# Editing a nanobody against a KOW domain-containing protein

Target, a KOW domain-containing protein from Syntrophomonadaceae: MDLGDLVVVSKSGHPFNGLSGKIVGRRGNYTPDDPIFLVFIKNRARSFLIPQSMLRLMEPSEIEVTKNIADWPF

Starting nanobody, numbered sequentially along the chain: EVQLLESGGGLVQPGGSLRLSCAASGRTLSIFDMAWFRQAPGKERELVSEIFRDGDALYADSVKGRFTISRDNSKNTLYLQMNSLKPEDTAVYYCNAGKNGFFDIVDYWGQGTLVTVSS

Co-folded model of the target and the binder:
């Protein structure tokens, strides 16, 4: 996962589970192999710290729908 | 727990400048990630800029190079310096303070201050 990647929060119990986001930064690690990303969450119009282990990359079909629905400020 | 009050809005000509303030009470701003939002008539509220507790800032593409977000923790106040204003910047501007935990997410909103950019 890299800066600018489109992602979905994928963690049962997370308040943003299933919401779409974009990676806009990185802030350390949750565990040695689990980097923490700064993720702009579309639904909240704000950036949040979310570990990589709680994210998945969007599939191409999801990216197409996301581009058609709303503007991204970044 | 925290109250936010925006000020500094008004009527300004295109190309002009304004400085918005967001005074906080109840809690120190140093524990929050802060943001400015705006909402034009008939449009959804949109992010203008964020400033994080470590001092890093993000700007919407529409305002990059023209707007500057800053905070003064000694005055417990968030600022938005708006330069080279355009009619498209006309909106109610809102201050937002948020805690960015992994599973614990809380935020607070101000009441808004109106900015009108018109000749």
């Amino acid at each position: 996962m890299d800066l600018g990647d489109l992602v979905v929060v994928s963690k049962s119990g997370h308040p943003f589970n299933g919401l779409s986001g974009k990676i806009v930064g990185r802030r350390g690690n949750y565990t040695p192999d689990d980097p923490i990303f700064l993720v702009f969450i579309k639904n909240r119009a704000r950036s949040f710290l979310i570990p990589q282990s709680m994210l998945r990359l969007m599939e191409p079909s999801e990216i197409e729908v996301t581009k058609n629905i709303a503007d991204w400020p970044f | 727990e925290v109250q936010l009050l925006e000020s500094g809005g008004g009527l300004v000509q295109p190309g002009g400048s304004l400085r918005l303030s967001c005074a906080a009470s109840g809690r120190t701003l140093s524990i929050f990630d802060m943001a400015w939002f705006r909402q034009a008539p008939g449009k959804e509220r949109e992010l203008v800029s964020e400033i994080f507790r470590d001092g890093d800032a993000l700007y919407a593409d529409s305002v990059k190079g023209r707007f500057t977000i800053s905070r003064d923790n000694s005055k417990n106040t968030l600022y938005l310096q708006m330069n080279s204003l355009k009619p498209e910047d006309t909106a109610v501007y809102y201050c937002n303070a948020g805690k960015n935990g992994f599973f614990d997410i809380v935020d607070y909103w101000g009441q808004g201050t109106l900015v009108t950019v018109s000749s």

Every structure and binding outcome here is a computed prediction, and none has been measured.

## A35E + L58I + F103T

The binder's Ala35 (CDR1) rests against target Arg46, its Leu58 (CDR2) against target Val24 and Phe74, and its Phe103 (CDR3) against target His14, Pro15 and Met54. What happens when they become glutamate, isoleucine and threonine?

Predicted affinity decreases sharply, so the starting design remains the incumbent. No reliable pose emerges, though crowding at position 35 or losing the ring at 103 could contribute.

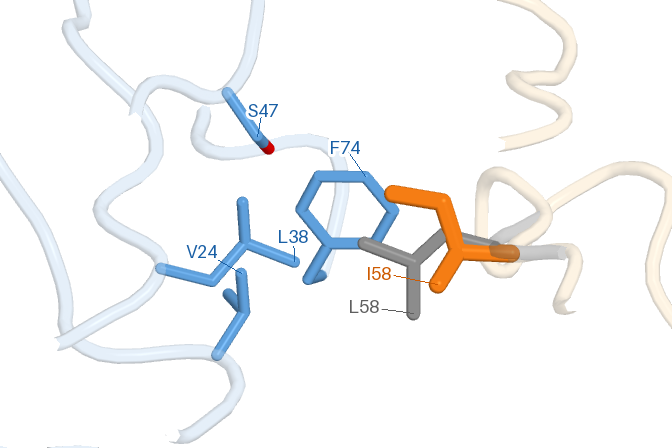
L58I overlaid on the earlier pose near target Val24 and Phe74, with the old side chain gray, the new one orange and target residues blue. Each close-up shows one of several predicted models, with close polar atoms joined by dashes; the description keeps to bonds found in a majority of the models.

## D33R + D56G + Y59K

Asp33 in CDR1 makes a backbone hydrogen bond to target Arg46. In CDR2, Asp56 forms a salt bridge with target Arg27, and Tyr59 grazes target Pro73 and Phe74. How do arginine, glycine and lysine fare in their places?

This mutant is predicted to bind far more weakly and cannot be placed with confidence. Removing two acids and adding two bases plausibly suits the target's arginines poorly.

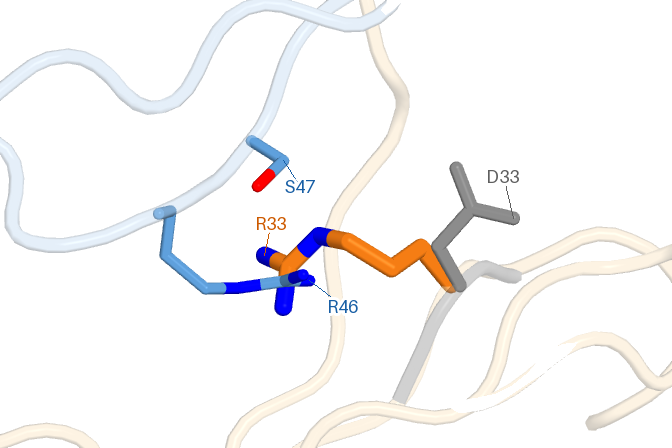
D33R overlaid on the earlier pose, with target Arg46 and Ser47.

## G98L

Gly98 in CDR3 only brushes target Arg46. What does a leucine side chain do here?

Predicted affinity increases, and the mutant becomes the incumbent. Leu98 lies against target Arg46 and Phe48, while the binder's Asn100 gains contact with target Leu49 and its Phe103 with target Lys11. Leucine probably fills space that glycine leaves empty, covering an aromatic ring and the hydrocarbon part of the arginine.

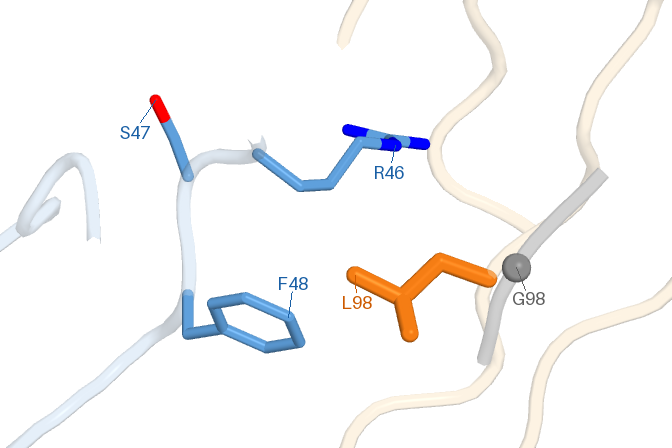
G98L with target Arg46, Ser47 and Phe48.

## D56Q + Y59F + N100W + F103Y

On the binder, Asp56 pairs with target Arg27, Tyr59 skims target Phe74, Asn100 meets target Phe48 and Leu49, and Phe103 covers target Lys11, Gly13, His14 and Met54. What follows from glutamine, phenylalanine, tryptophan and tyrosine, respectively?

The mutant is predicted to bind worse than the incumbent. Gln56 trades the salt bridge for a hydrogen bond and packing, Phe59 stays peripheral, and Trp100 keeps the same neighbors. Tyr103 has no stable contact, and the binder's Phe102 loses target His14, Tyr30 and Ile36, suggesting a disturbed CDR3.

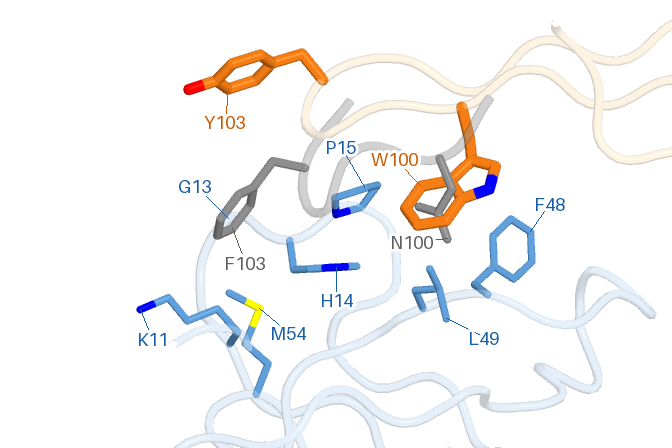
N100W and F103Y with target His14, Phe48, Leu49 and Met54.

## Y59R + N96Y + L98F

The binder's Tyr59 lightly touches target Phe74. In CDR3, Asn96 hydrogen-bonds to target Arg46, and Leu98 sits against target Arg46 and Phe48. How does the design respond to arginine at 59, tyrosine at 96 and phenylalanine at 98?

It is predicted to bind much more weakly, and the pose shifts. Tyr96 now meets target Arg27, Phe98 meets target Leu38 and Leu49, and Arg59 has no lasting partner. The binder's Asp33 and Ala35 lose target Arg46, perhaps because the new rings cannot fit around it.

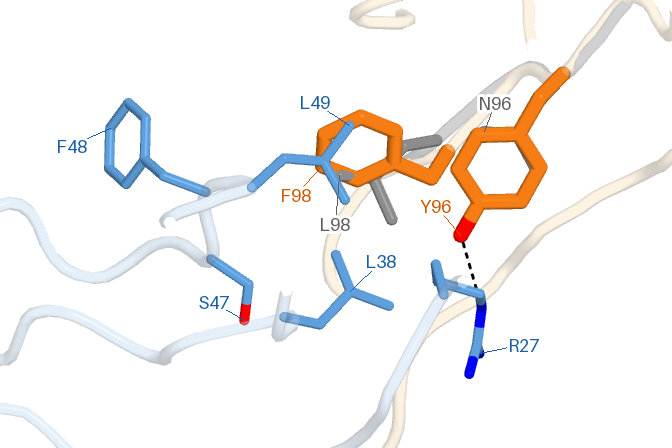
L98F and N96Y with target Arg27, Leu38 and Leu49, the old binder overlaid on the new pose.

## D33S + F52V + L58I

The binder's Asp33 has its backbone bond to target Arg46. In CDR2, Phe52 contacts target Leu38 and Ser47, and Leu58 contacts target Val24 and Phe74. What is the effect of serine, valine and isoleucine here?

A large decrease in predicted affinity follows, with no dependable pose. Losing the acid at 33 or the broad ring at 52 may matter, but neither edit is isolated.

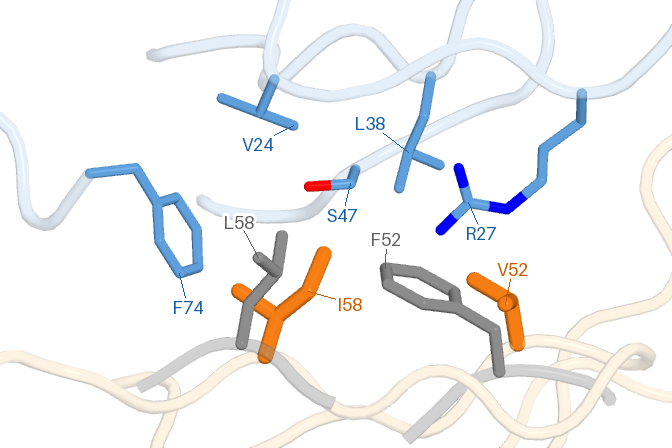
L58I and F52V with target Val24, Leu38, Ser47 and Phe74.

## F52W + R53I + F103Y

In CDR2, Phe52 lies on target Leu38 and Ser47, and Arg53 just reaches target Leu49. The binder's Phe103 contacts target Lys11, Gly13, His14 and Met54. What if they become tryptophan, isoleucine and tyrosine?

This mutant is predicted to bind more tightly and takes over as the incumbent. Trp52 covers target Val24 and Leu38, Ile53 leans on target Arg27, and Tyr103 retains target His14 and Met54. Target Arg27 now forms a salt bridge with the binder's Asp33 instead of its Asp54 and Asp56. The larger ring may suit the hydrophobic patch, and removing Arg53 may ease charge repulsion, but no single edit can be credited.

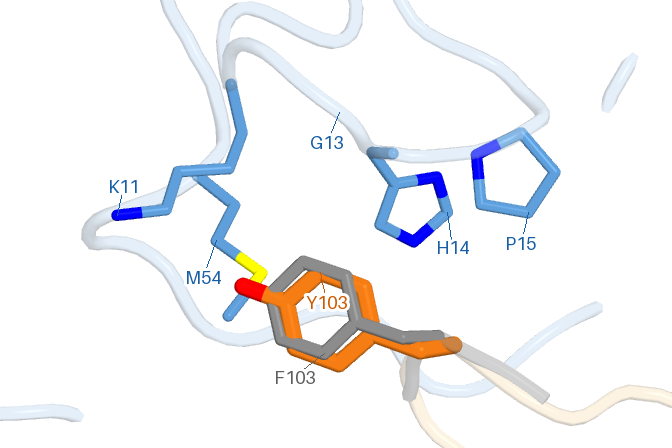
F103Y with target Lys11, His14 and Met54.

## M34H + I53D + N96E

Met34 in CDR1 grazes target Arg46, the binder's Ile53 contacts target Arg27, and its Asn96 hydrogen-bonds to target Arg46. How do a histidine and two acids fare beside these arginines?

Predicted affinity decreases greatly. Glu96 does form a salt bridge with target Arg46, but His34 stays marginal and Asp53 has no stable partner. The binder also loses hydrogen bonds from Asp33 to target Arg46 and from Asn100 to target Ser47. Complementary charge apparently cannot make up for a disturbed fit.

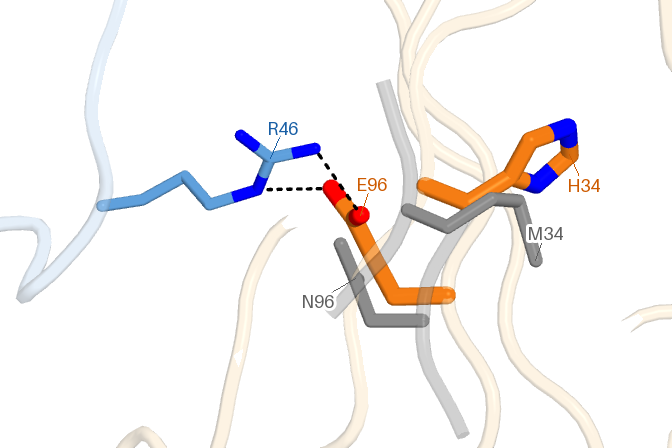
N96E and M34H with target Arg46.

## N96S + F102N + Y103L

Within CDR3, Asn96 bonds to target Arg46, and Tyr103 touches target His14 and Met54. The binder's Phe102 makes a backbone hydrogen bond to target His14 and nestles among target Tyr30, Ile36, Leu49 and Pro51. What comes of a smaller side chain at all three positions?

The mutant is predicted to bind far worse. Its placement is too uncertain for contacts to explain the result.

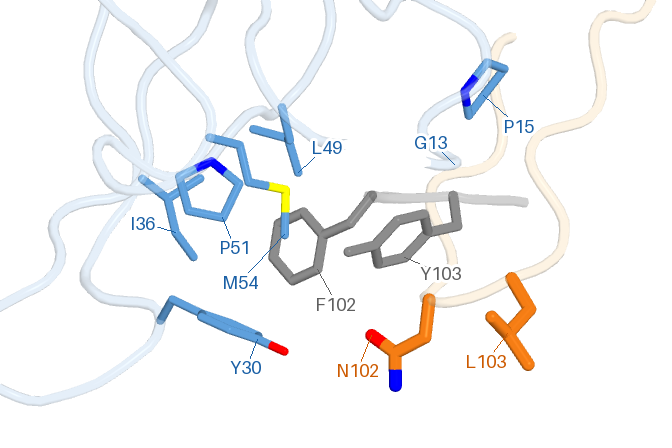
F102N and Y103L overlaid on the earlier pose, with target Tyr30, Ile36, Pro51 and Met54.

## D33L + Y59M + N100T

The binder's Asp33 now engages both target Arg27 and Arg46, and its Tyr59 brushes target Phe74. Its Asn100 touches target Phe48 and Leu49 and hydrogen-bonds to the target backbone at Ser47 and Leu49. How do leucine, methionine and threonine compare?

Much weaker binding is predicted, without a trustworthy pose. Leucine cannot form a salt bridge, and threonine may be too short to reach the target backbone.

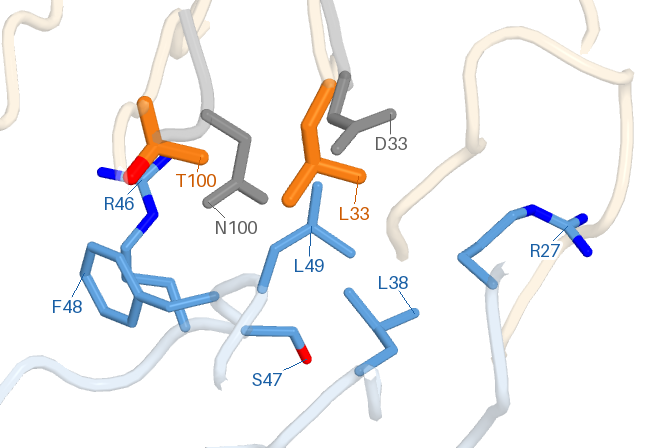
N100T and D33L with target Arg27, Arg46, Ser47 and Leu49.

## L58I + N100Q + F102G + D107Q

The binder's Leu58 contacts target Val24 and Phe74. In CDR3, Asn100 bonds to target Ser47 and Leu49, Phe102 engages target His14, Tyr30, Ile36, Leu49 and Pro51, and Asp107 has no consistent contact. What happens with isoleucine, glutamine, glycine and glutamine, in that order?

The mutant is predicted to bind better, and all four edits pass into the incumbent. Ile58 keeps the same partners, Gln100 lies on target Phe48 and Leu49 and bonds to the latter's backbone, and Gln107 skims target Arg46 and Phe48. Gly102 holds no steady contact, while the binder's Tyr103 gains target Pro15. These contacts do not readily explain the gain, though glycine might let the loop settle with less strain.

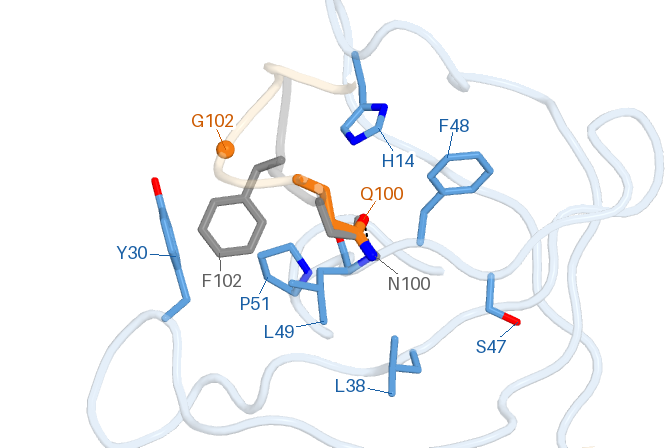
N100Q and F102G with target His14, Tyr30, Phe48 and Leu49.

## N96S + L98M + Y103F

In CDR3, Asn96 bonds to target Arg46, Leu98 covers target Arg46 and Phe48, and Tyr103 rests on target His14, Pro15 and Met54. What do serine, methionine and a return to phenylalanine bring?

Predicted affinity decreases steeply, and no clear pose is available to explain why. N96S appears in two much weaker mutants, which hints that asparagine matters there, although other edits accompany it both times.

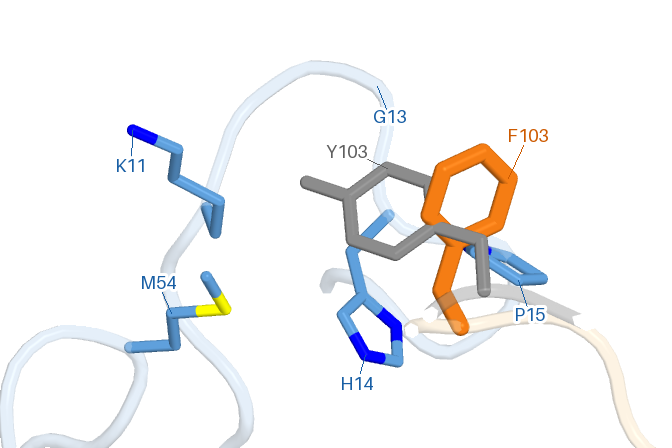
Y103F overlaid on the earlier pose, with target His14, Pro15 and Met54.

## A35F + Y59L + Y103W

The binder's Ala35 abuts target Arg46, its Tyr59 grazes target Phe74, and its Tyr103 meets target His14, Pro15 and Met54. How does a mutant with phenylalanine, leucine and tryptophan fare?

It is predicted to bind far more weakly and has no reliable placement. The larger rings may overfill their sites. Crowding at position 35 would also fit the earlier mutant containing A35E.

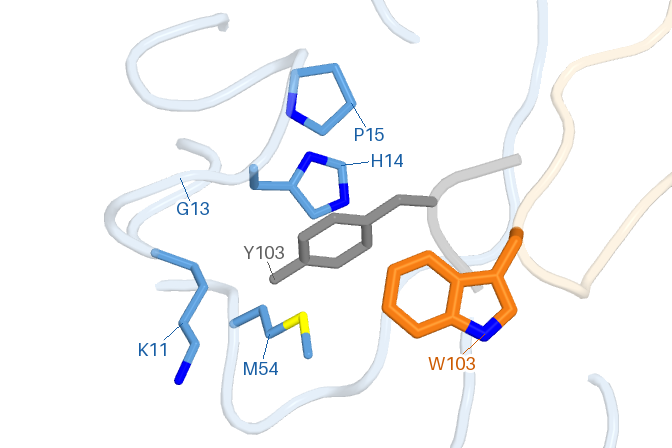
Y103W overlaid on the earlier pose, with target His14, Pro15 and Met54.

## D33L

The binder's Asp33 makes a salt bridge with target Arg27 and a backbone hydrogen bond to target Arg46. What does leucine do as the only edit?

Predicted affinity decreases sharply, and the pose becomes uncertain. Since leucine is similarly branched but nonpolar, the lost carboxylate is the likely cause, consistent with the mutants carrying arginine or serine here.

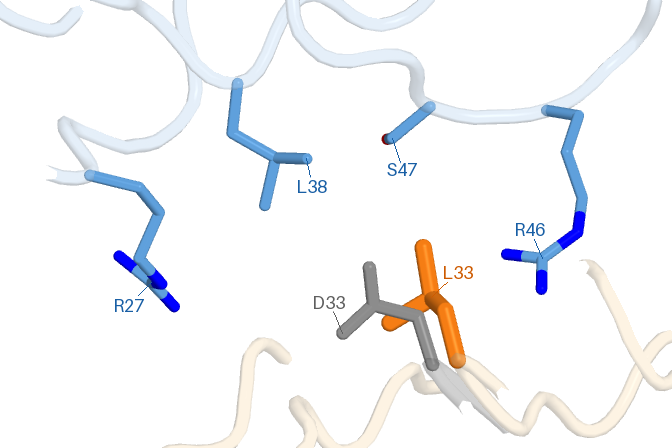
D33L with target Arg27, Leu38, Arg46 and Ser47.

## Y103K

Tyr103 in CDR3 sits against target His14, Pro15 and Met54. What if lysine takes its place?

This mutant is predicted to bind much worse, with no convincing pose. A flexible, charged chain probably cannot replace a flat ring on this surface, and nearby target Lys11 may repel it.

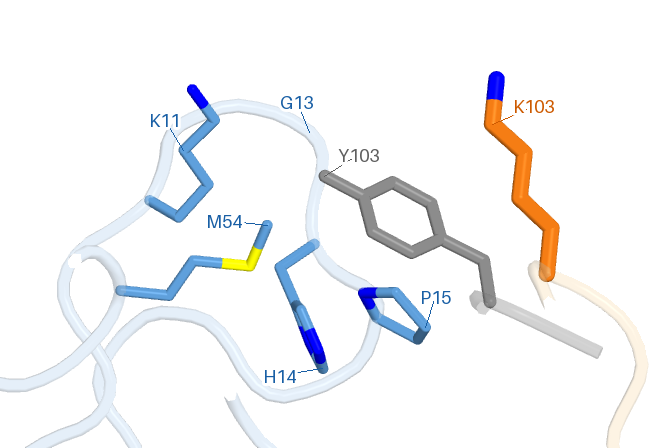
Y103K overlaid on the earlier pose, with target Lys11, His14, Pro15 and Met54.

## L98V

Leu98 in CDR3 lies against target Arg46 and Phe48. How does the shorter valine compare?

Predicted affinity is about the same, and the incumbent keeps leucine. Val98 touches both of those residues, suggesting that either branched aliphatic side chain fills the space adequately.

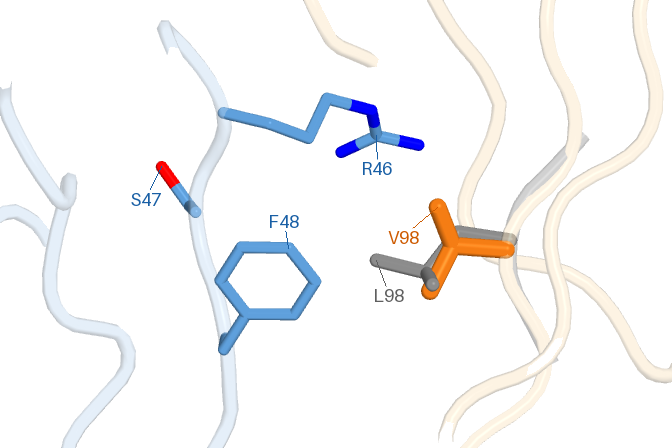
L98V with target Arg46, Ser47 and Phe48.

## The resulting design and what the target wants

The best design carries F52W + R53I + L58I + G98L + N100Q + F102G + F103Y + D107Q. It is predicted to bind far more tightly than the starting nanobody, with a confidently modelled interface.

Its sequence: EVQLLESGGGLVQPGGSLRLSCAASGRTLSIFDMAWFRQAPGKERELVSEIWIDGDAIYADSVKGRFTISRDNSKNTLYLQMNSLKPEDTAVYYCNALKQGGYDIVQYWGQGTLVTVSS

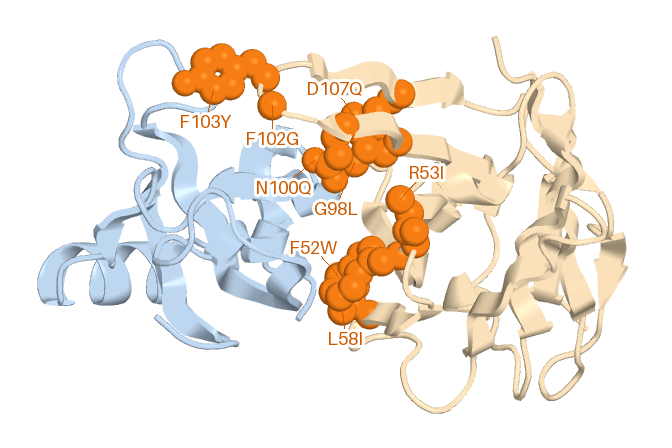
The final complex, with the target pale blue, the binder pale orange and side chains that differ from the start as orange spheres.

The predictions favor a binder that fits closely around target Arg46, with small Ala35, hydrogen-bonding Asn96 and leucine or valine at 98. The binder's Phe37 and Glu50 also contact that arginine, the latter through a salt bridge, though neither is ever edited. Aspartate at binder position 33 is favored as a partner for target Arg27.

Around this center, the favored design sets Trp52 and Ile58 on the hydrophobic surface of target Val24, Leu38 and Phe74. It offers an amide at 100 to the backbone of target Leu49, and the ring of Tyr103 to target His14, Pro15 and Met54. A ring at binder position 102 appears dispensable.

Single edits argue most directly against leucine at binder position 33, glycine at 98 and lysine at 103. Combined edits suggest, less firmly, avoiding bulk at 35, replacements for Asn96 and extra positive charge facing the target's arginines.